Designing a nanobody against a glyoxalase-related protein

The starting design is a 126-residue nanobody, modelled against a glyoxalase-related protein domain-containing protein from Enterobacteriaceae. It sits mainly on target loops and nearby helices, using its CDR3 loop with help from CDR2.

Target sequence, possibly a single domain: MCNTPTPFLMARIAALSLTEHQNDILQAVDGFVVEDALNIRQLKLHARHTRNRLADAGIAVKLNHALELVSGAHGFRDWQAALAGLRERDGV

Starting nanobody: QVQLQESGGGLVQAGGSLRLSCAASGGSSRPNAMAWFRQAPGKAREFAAGINLNIGSTDYEDSVKGRFTISRDNAKNTMYLQMNSLKPEDTAVYYCAARRRVSVYGVDVESSYDYWGKGTQVTVSS

This is the structural model for those sequences.
Amino acid sequence: MCNTPTPFLMARIAALSLTEHQNDILQAVDGFVVEDALNIRQLKLHARHTRNRLADAGIAVKLNHALELVSGAHGFRDWQAALAGLRERDGV
Amino acid sequence: QVQLQESGGGLVQAGGSLRLSCAASGGSSRPNAMAWFRQAPGKAREFAAGINLNIGSTDYEDSVKGRFTISRDNAKNTMYLQMNSLKPEDTAVYYCAARRRVSVYGVDVESSYDYWGKGTQVTVSS
């Protein structure tokens, strides 16, 4: 049986030209635990964690690209959509 | 650590309706996703409906689309499954599932869920 990663994450991988690193990206993104409600700080922590895990695998990714990837994994179309959605929910 | 408790199951005639509830308690953070899975007698457990709690998007198994509606009550930390136009083939034990960890897979993937309720029986008579 073949499980397909979420469409937004896959779209971000393709848009960033990272398809050859897809499996490493999936492993690096997967499994992060949000400590409280999802917010912008937690999303940035997830991005830093993902970038560090990719670096451990020998893959250098810019922080703003890591933000795009984790935004897709959380179900947002991209980082800007995550910012808009989370700022509105936080009331700031 | 998250505790899930289902309710609302029972016996109903074909064409009838039921509303299942899943109350989540415990844990230091709320789930990223919640879903209903169902297991008919002699069959594997399968996805019925799920919700991404970060953005509110929903997904449904094809045979329940248009008949089942998943929703949540933020104030009560409770997820619901409204089941309309029930058919005998909907007879199953319905399980509530939740995950706290971010998954790279959709809400329909059973192995992505860490917390499971004990299930509630739904029986649809013809």

All structures here are computed, and each change in binding reflects how a structure prediction model scores the interface, with nothing measured. Numbering is sequential along each chain and follows no antibody scheme. Edits are always to the nanobody.

In CDR3, V102 makes backbone hydrogen bonds with target G31 and F32 and nestles against target F32, H46 and H74. V104 bonds through its backbone to target T6 and D30 and meets target L9, L26 and V29, a hydrophobic patch. R101 touches target G31, Y105 lies along target N3, T4 and P5, and V109 touches target N3. In CDR2, N54 contacts target L38 and has a backbone hydrogen bond to target R89, while I55 rests on target G75 and F76.

Q: What do S28N, N54M and V102I do in trial 1?

A: The modelled interaction gets weaker. Binder S28, in CDR1, has no consistent contact to lose, but the other edits alter residues facing target L38 and F32. Isoleucine's extra carbon may crowd position 102, although the variant cannot be placed reliably enough to tell. The start remains the running best.

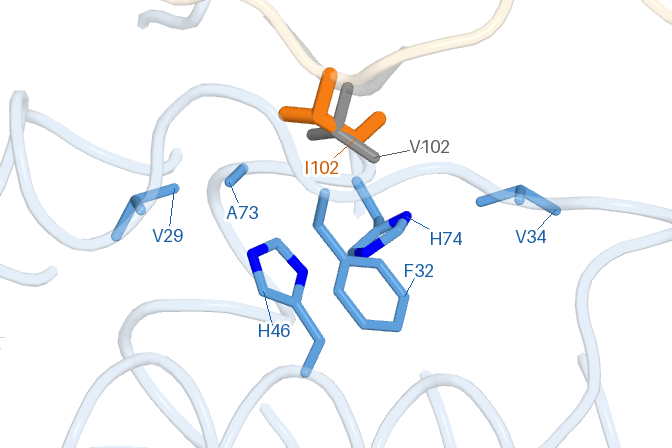
V102I near target F32, H46 and H74, with the old side chain gray, the new one orange and target residues blue. In every panel, a dashed line is a polar contact in that particular model; the description keeps to bonds found in a majority of the models.

Q: How do Y105E and G106R fare in trial 2?

A: They are far inferior by the score. The ring lying along target N3 to P5 becomes an acid, and a glycine grazing target T6 becomes a long, positive side chain. Charge or bulk may suit this stretch poorly, but the new contacts are uncertain.

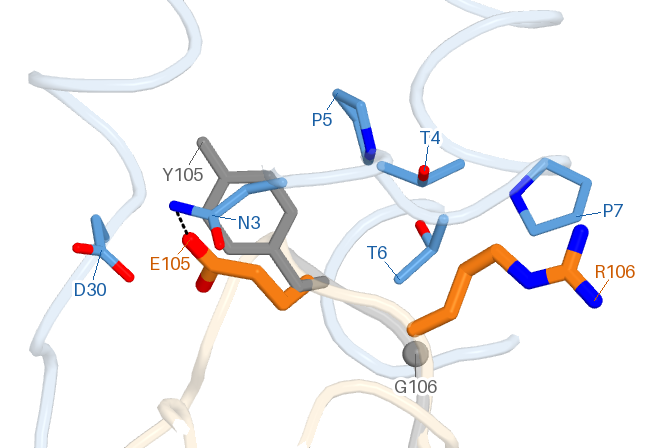
Y105E and G106R beside target N3, T4, P5 and T6.

Q: Trial 3 makes Y105L and G106A at the same positions. What follows?

A: The modelled interaction gets much weaker, and no dependable binding arrangement emerges. Neither edit adds charge. Losing tyrosine's broad contact with target N3 to P5, or glycine's flexibility, could matter, but the pair does not separate these possibilities.

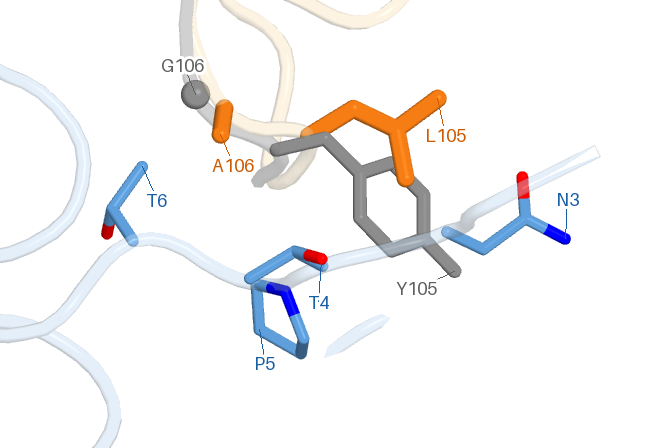
Y105L and G106A alongside target N3 through T6.

Q: What about V104M with V109Q in trial 4?

A: The pair is computed to be strongly unfavorable. A long methionine replaces the compact valine against target L9, L26 and V29, and a polar glutamine replaces the valine by target N3. Methionine may overfill the patch, though the model offers no trustworthy placement to check.

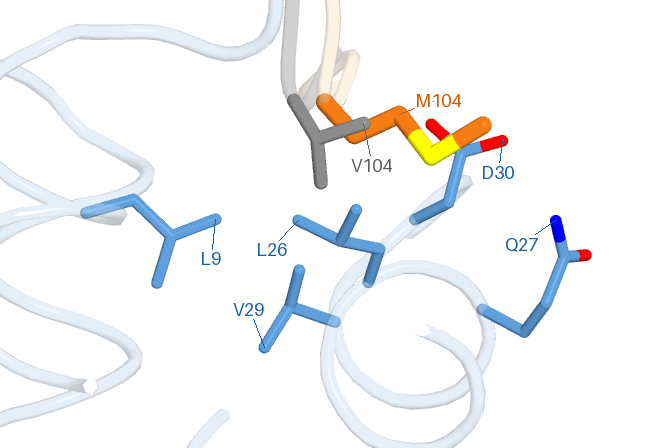
V104M facing target L9, L26, V29 and D30.

Q: Trial 5 edits each CDR, with N32V, I55Y and R101L. What is the result?

A: The variant is far inferior by the score, and its position is uncertain. Beforehand, binder N32 only brushes target V34, whereas I55 and R101 lean on target F76 and G31 respectively. A bulky ring at 55 or the lost charge at 101 is a plausible cause.

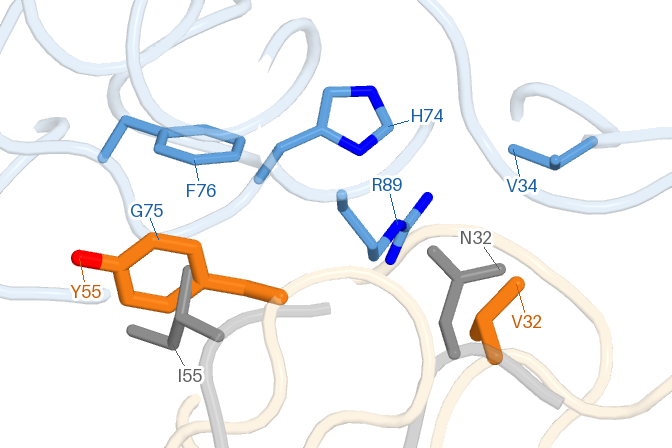
I55Y and N32V with target V34, G75 and F76.

Q: What happens with N32P, V104A and Y105T in trial 6?

A: The modelled interaction gets much weaker, with no clear docking. Alanine offers the target's hydrophobic patch less surface than valine, and threonine is much smaller than the tyrosine along target N3 to P5. Reduced packing is a reasonable inference, though proline may also reshape CDR1.

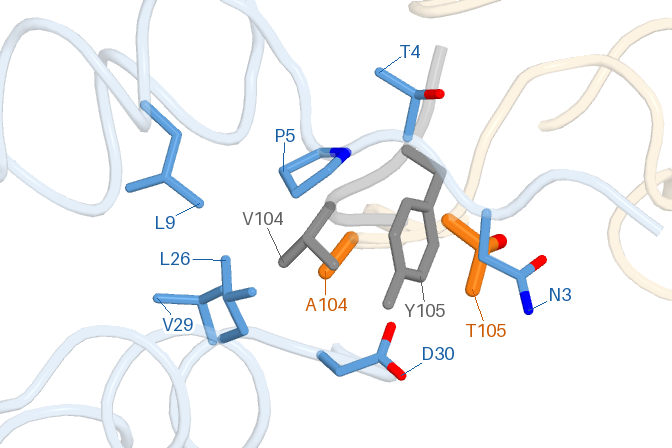
V104A and Y105T near target N3, P5, L26 and V29.

Q: How do N54W, V104P and Y105L fare in trial 7?

A: The modelled interaction gets stronger, and this becomes the running best. Binder W54 gives up the bond to target R89 but spreads across target V34, D36, A37 and L38, as a broad ring can. P104 loses target L9 and the hydrogen bond to D30, yet still touches target L26, V29 and D30 and keeps the backbone bond with T6. L105 touches only target N3.

Elsewhere, binder G106 gains a backbone bond with target T4, and binder S111 a hydrogen bond to target N3. Proline may hold CDR3 in a suitable shape, but this trial alone cannot credit any single edit.

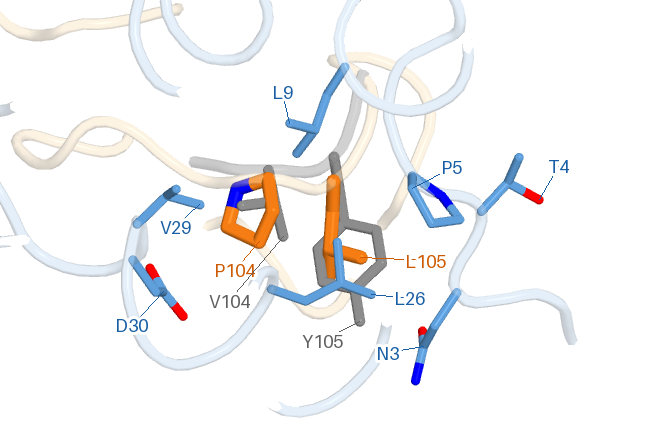
V104P and Y105L with target N3, L9, L26, V29 and D30.

Q: From that design, what do W54N, V102F and L105Q do in trial 8?

A: They are computed to be highly unfavorable, leaving the pose unresolved. The tryptophan covering target V34 to L38 is gone, and the leucine by target N3 turns polar. Phenylalanine may also be too large for valine's place among target F32, H46, A73 and H74.

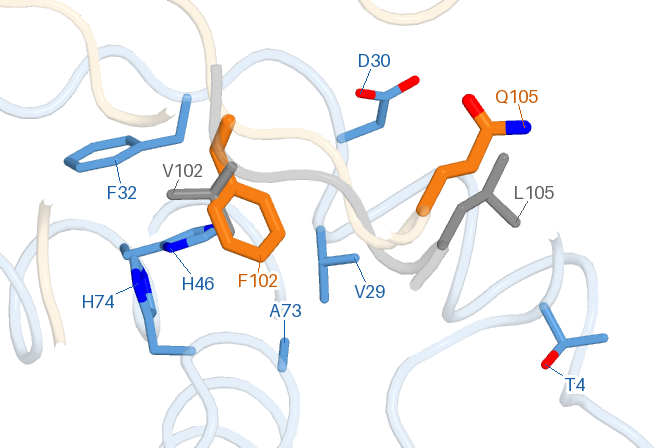
V102F and L105Q near target T4, F32, H46 and H74.

Q: Trial 9 pairs W54N with V109I. How does it compare?

A: It is far inferior by the score. Binder N54 holds target L38 but loses V34, D36 and A37. I109, although larger than the valine that rests on target N3, only skims target C2, N3 and T4. Poorer packing at both sites probably contributes.

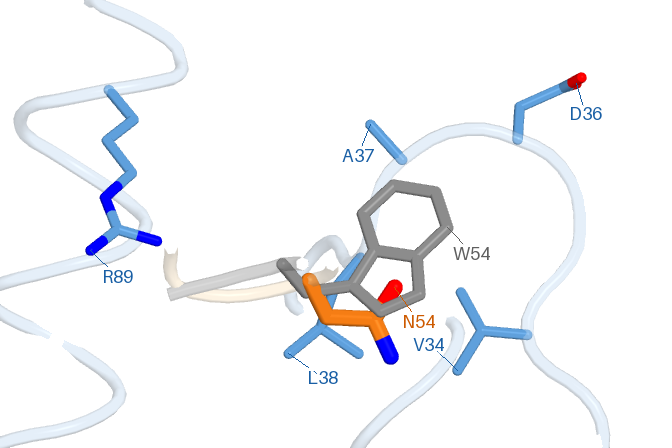
W54N beside target V34, D36, A37 and L38.

Q: What comes of V102N and S103L in trial 10?

A: The modelled interaction gets much weaker, and the new contacts cannot be assigned. Asparagine brings a polar amide to the site by target F32 and A73, where burying it may be costly. Leucine adds bulk where serine only grazes target T6, D30 and A73.

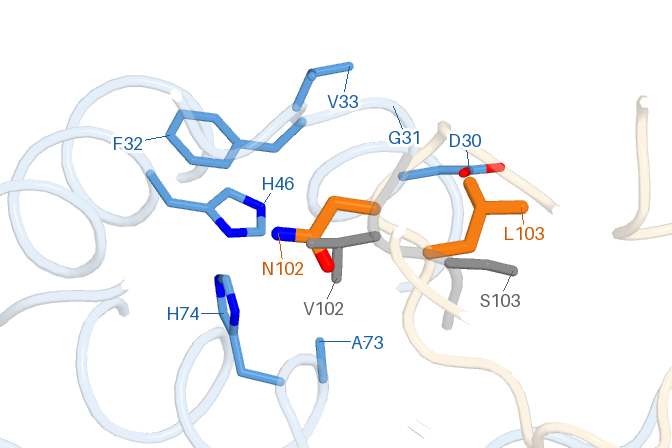
V102N and S103L, overlaid on the earlier design's pose, with target D30, F32, H46 and A73.

Q: And P104Y with L105H, in trial 11?

A: These are computed to be strongly unfavorable. Tyrosine removes proline's backbone constraint and needs far more room against target L26, V29 and D30, while histidine changes the surface offered to target N3. Crowding is plausible, but there is no reliable pose to show it.

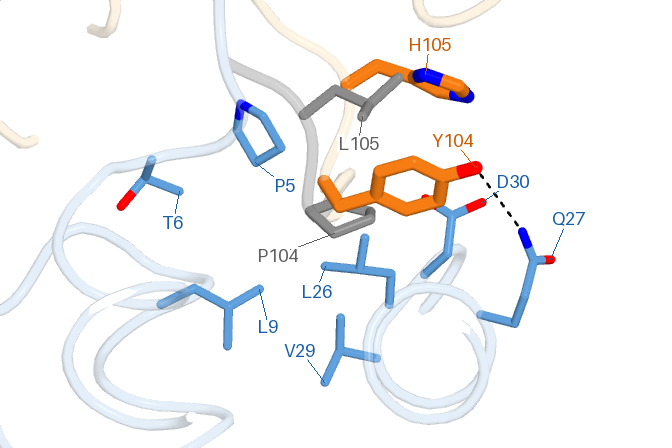
P104Y and L105H near target T6, L26, V29 and D30.

Q: What is the effect of W54N and Y113L in trial 12?

A: The modelled interaction gets weaker. Binder N54 recovers the backbone bond to target R89, but its packing shrinks to target L38, and binder G106 loses its bond with target T4. Position 113 has no lasting target contact before or after, so removing tryptophan is the likelier cause.

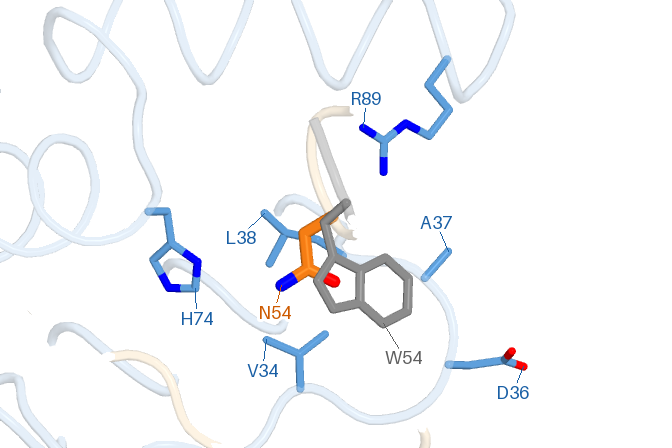
W54N with target V34, A37, L38 and R89.

Q: Trial 13 combines V102I and P104D. Where does that leave binding?

A: The variant is far inferior by the score and has no settled placement. Aspartate brings negative charge to a position facing hydrophobic target L26 and V29 and acidic D30, a likely mismatch. Isoleucine may also disturb the fit against target F32.

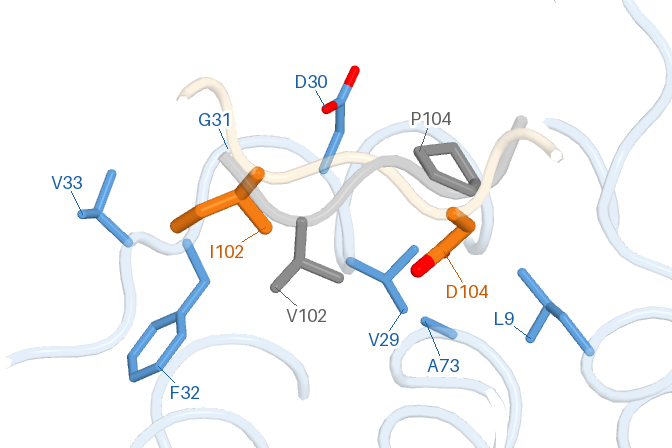
V102I and P104D, overlaid on the earlier design's pose, near target V29, D30 and F32.

Q: What do G106A and D108S do in trial 14?

A: The variant is superior by the score and becomes the running best. Binder A106 keeps the backbone bond with target T4, and position 108 has no regular contact either way, so these contacts do not explain the gain. Alanine might steady the loop, or losing a negative charge might help. G106A also appears in trial 3, whose weaker prediction is thus no verdict on the edit alone.

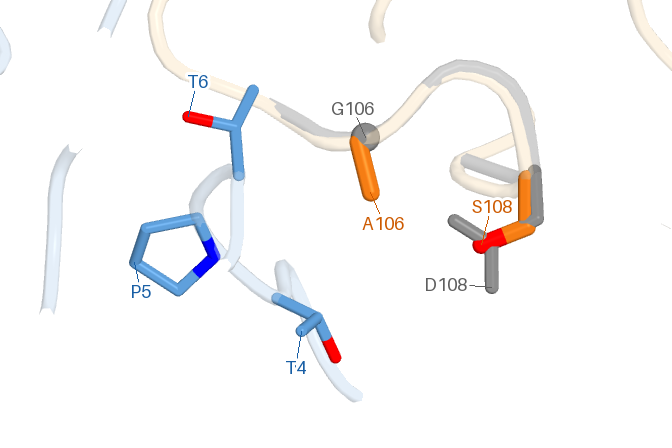
G106A and D108S with target T4, P5 and T6.

Q: Building on that design, how do S28F, R101M and P104I fare in trial 15?

A: The modelled interaction gets much weaker, and the docking becomes uncertain. In the running best, binder R101 forms a salt bridge with target D30, which methionine cannot make. Isoleucine replaces the rigid proline against target L26 and V29, and phenylalanine enlarges a residue that just brushes target E35. Any of these could contribute.

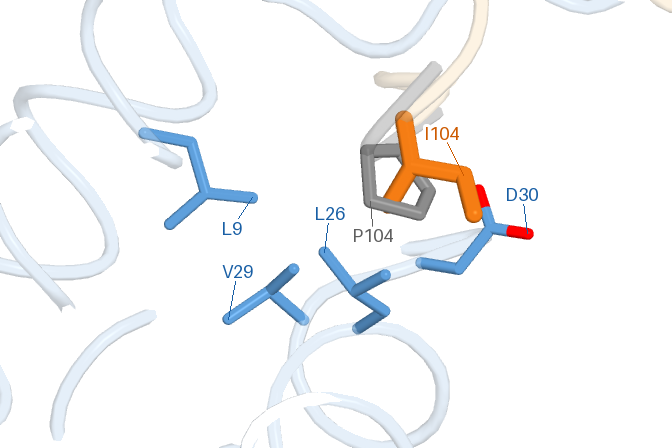
P104I facing target L9, L26, V29 and D30.

Q: What about P104L and S111R in trial 16?

A: They are computed to be very unfavorable, with no dependable pose. Leucine is hydrophobic like target L26 and V29, but larger and more flexible than proline, so shape may matter here. Arginine may also be too long to reproduce serine's hydrogen bond to target N3.

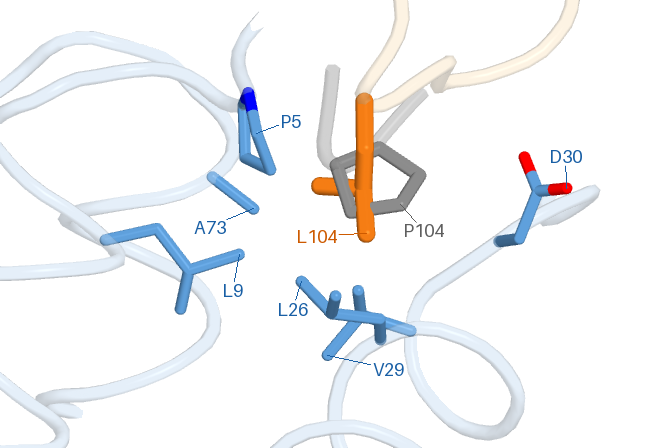
P104L beside target L9, L26, V29 and D30.

Q: Trial 17 makes R101K, V102A and V109T. What happens?

A: The result is far inferior by the score, and its contacts are unclear. Lysine keeps the charge facing target D30 but changes its geometry. Alanine offers less surface to target F32 and H46, and threonine adds polarity against target N3 and T4. These modest changes may add up.

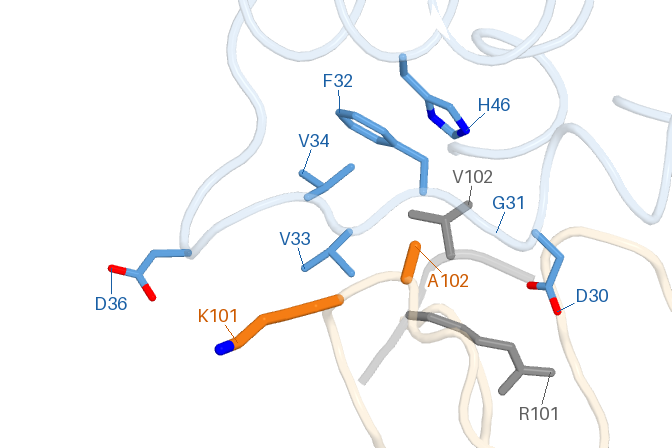
V102A and R101K with target D30, G31, F32 and H46.

The overall best is the design from trial 14, carrying N54W, V104P, Y105L, G106A and D108S. It is far superior to the start by the score, and its interface is predicted with moderate confidence.

Final nanobody: QVQLQESGGGLVQAGGSLRLSCAASGGSSRPNAMAWFRQAPGKAREFAAGINLWIGSTDYEDSVKGRFTISRDNAKNTMYLQMNSLKPEDTAVYYCAARRRVSPLAVSVESSYDYWGKGTQVTVSS

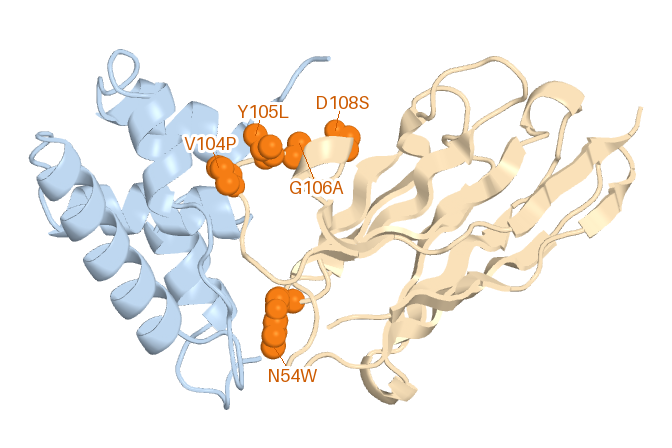
The whole final complex, with the target pale blue, the binder pale orange and side chains that differ from the start as orange spheres.

The predictions favor a CDR3 that pairs with the target's backbone and presents compact hydrophobic side chains. Binder V102 bonds with target G31 and F32 and fits among target F32, H46, A73 and H74. P104 bonds with target T6 and meets target L26, V29 and D30, while the small A106 bonds with target T4. Around this core, binder R101 supplies a positive charge for target D30, and binder L105, V109 and S111 gather at target N3, the serine through a hydrogen bond.

In CDR2, the predictions favor a broad aromatic side chain at 54, covering target V34, A37 and L38, beside an isoleucine at 55 on target G75 and F76. In CDR1, S29 adds contact with target E35.

They argue against returning 54 to asparagine, changing the size or polarity of V102, and putting long, bulky or acidic residues, or alanine, at 104. Every variant replacing binder R101, V109 or S111 is also predicted to bind more weakly. Because the edits always come in groups, these preferences are inferences from combinations.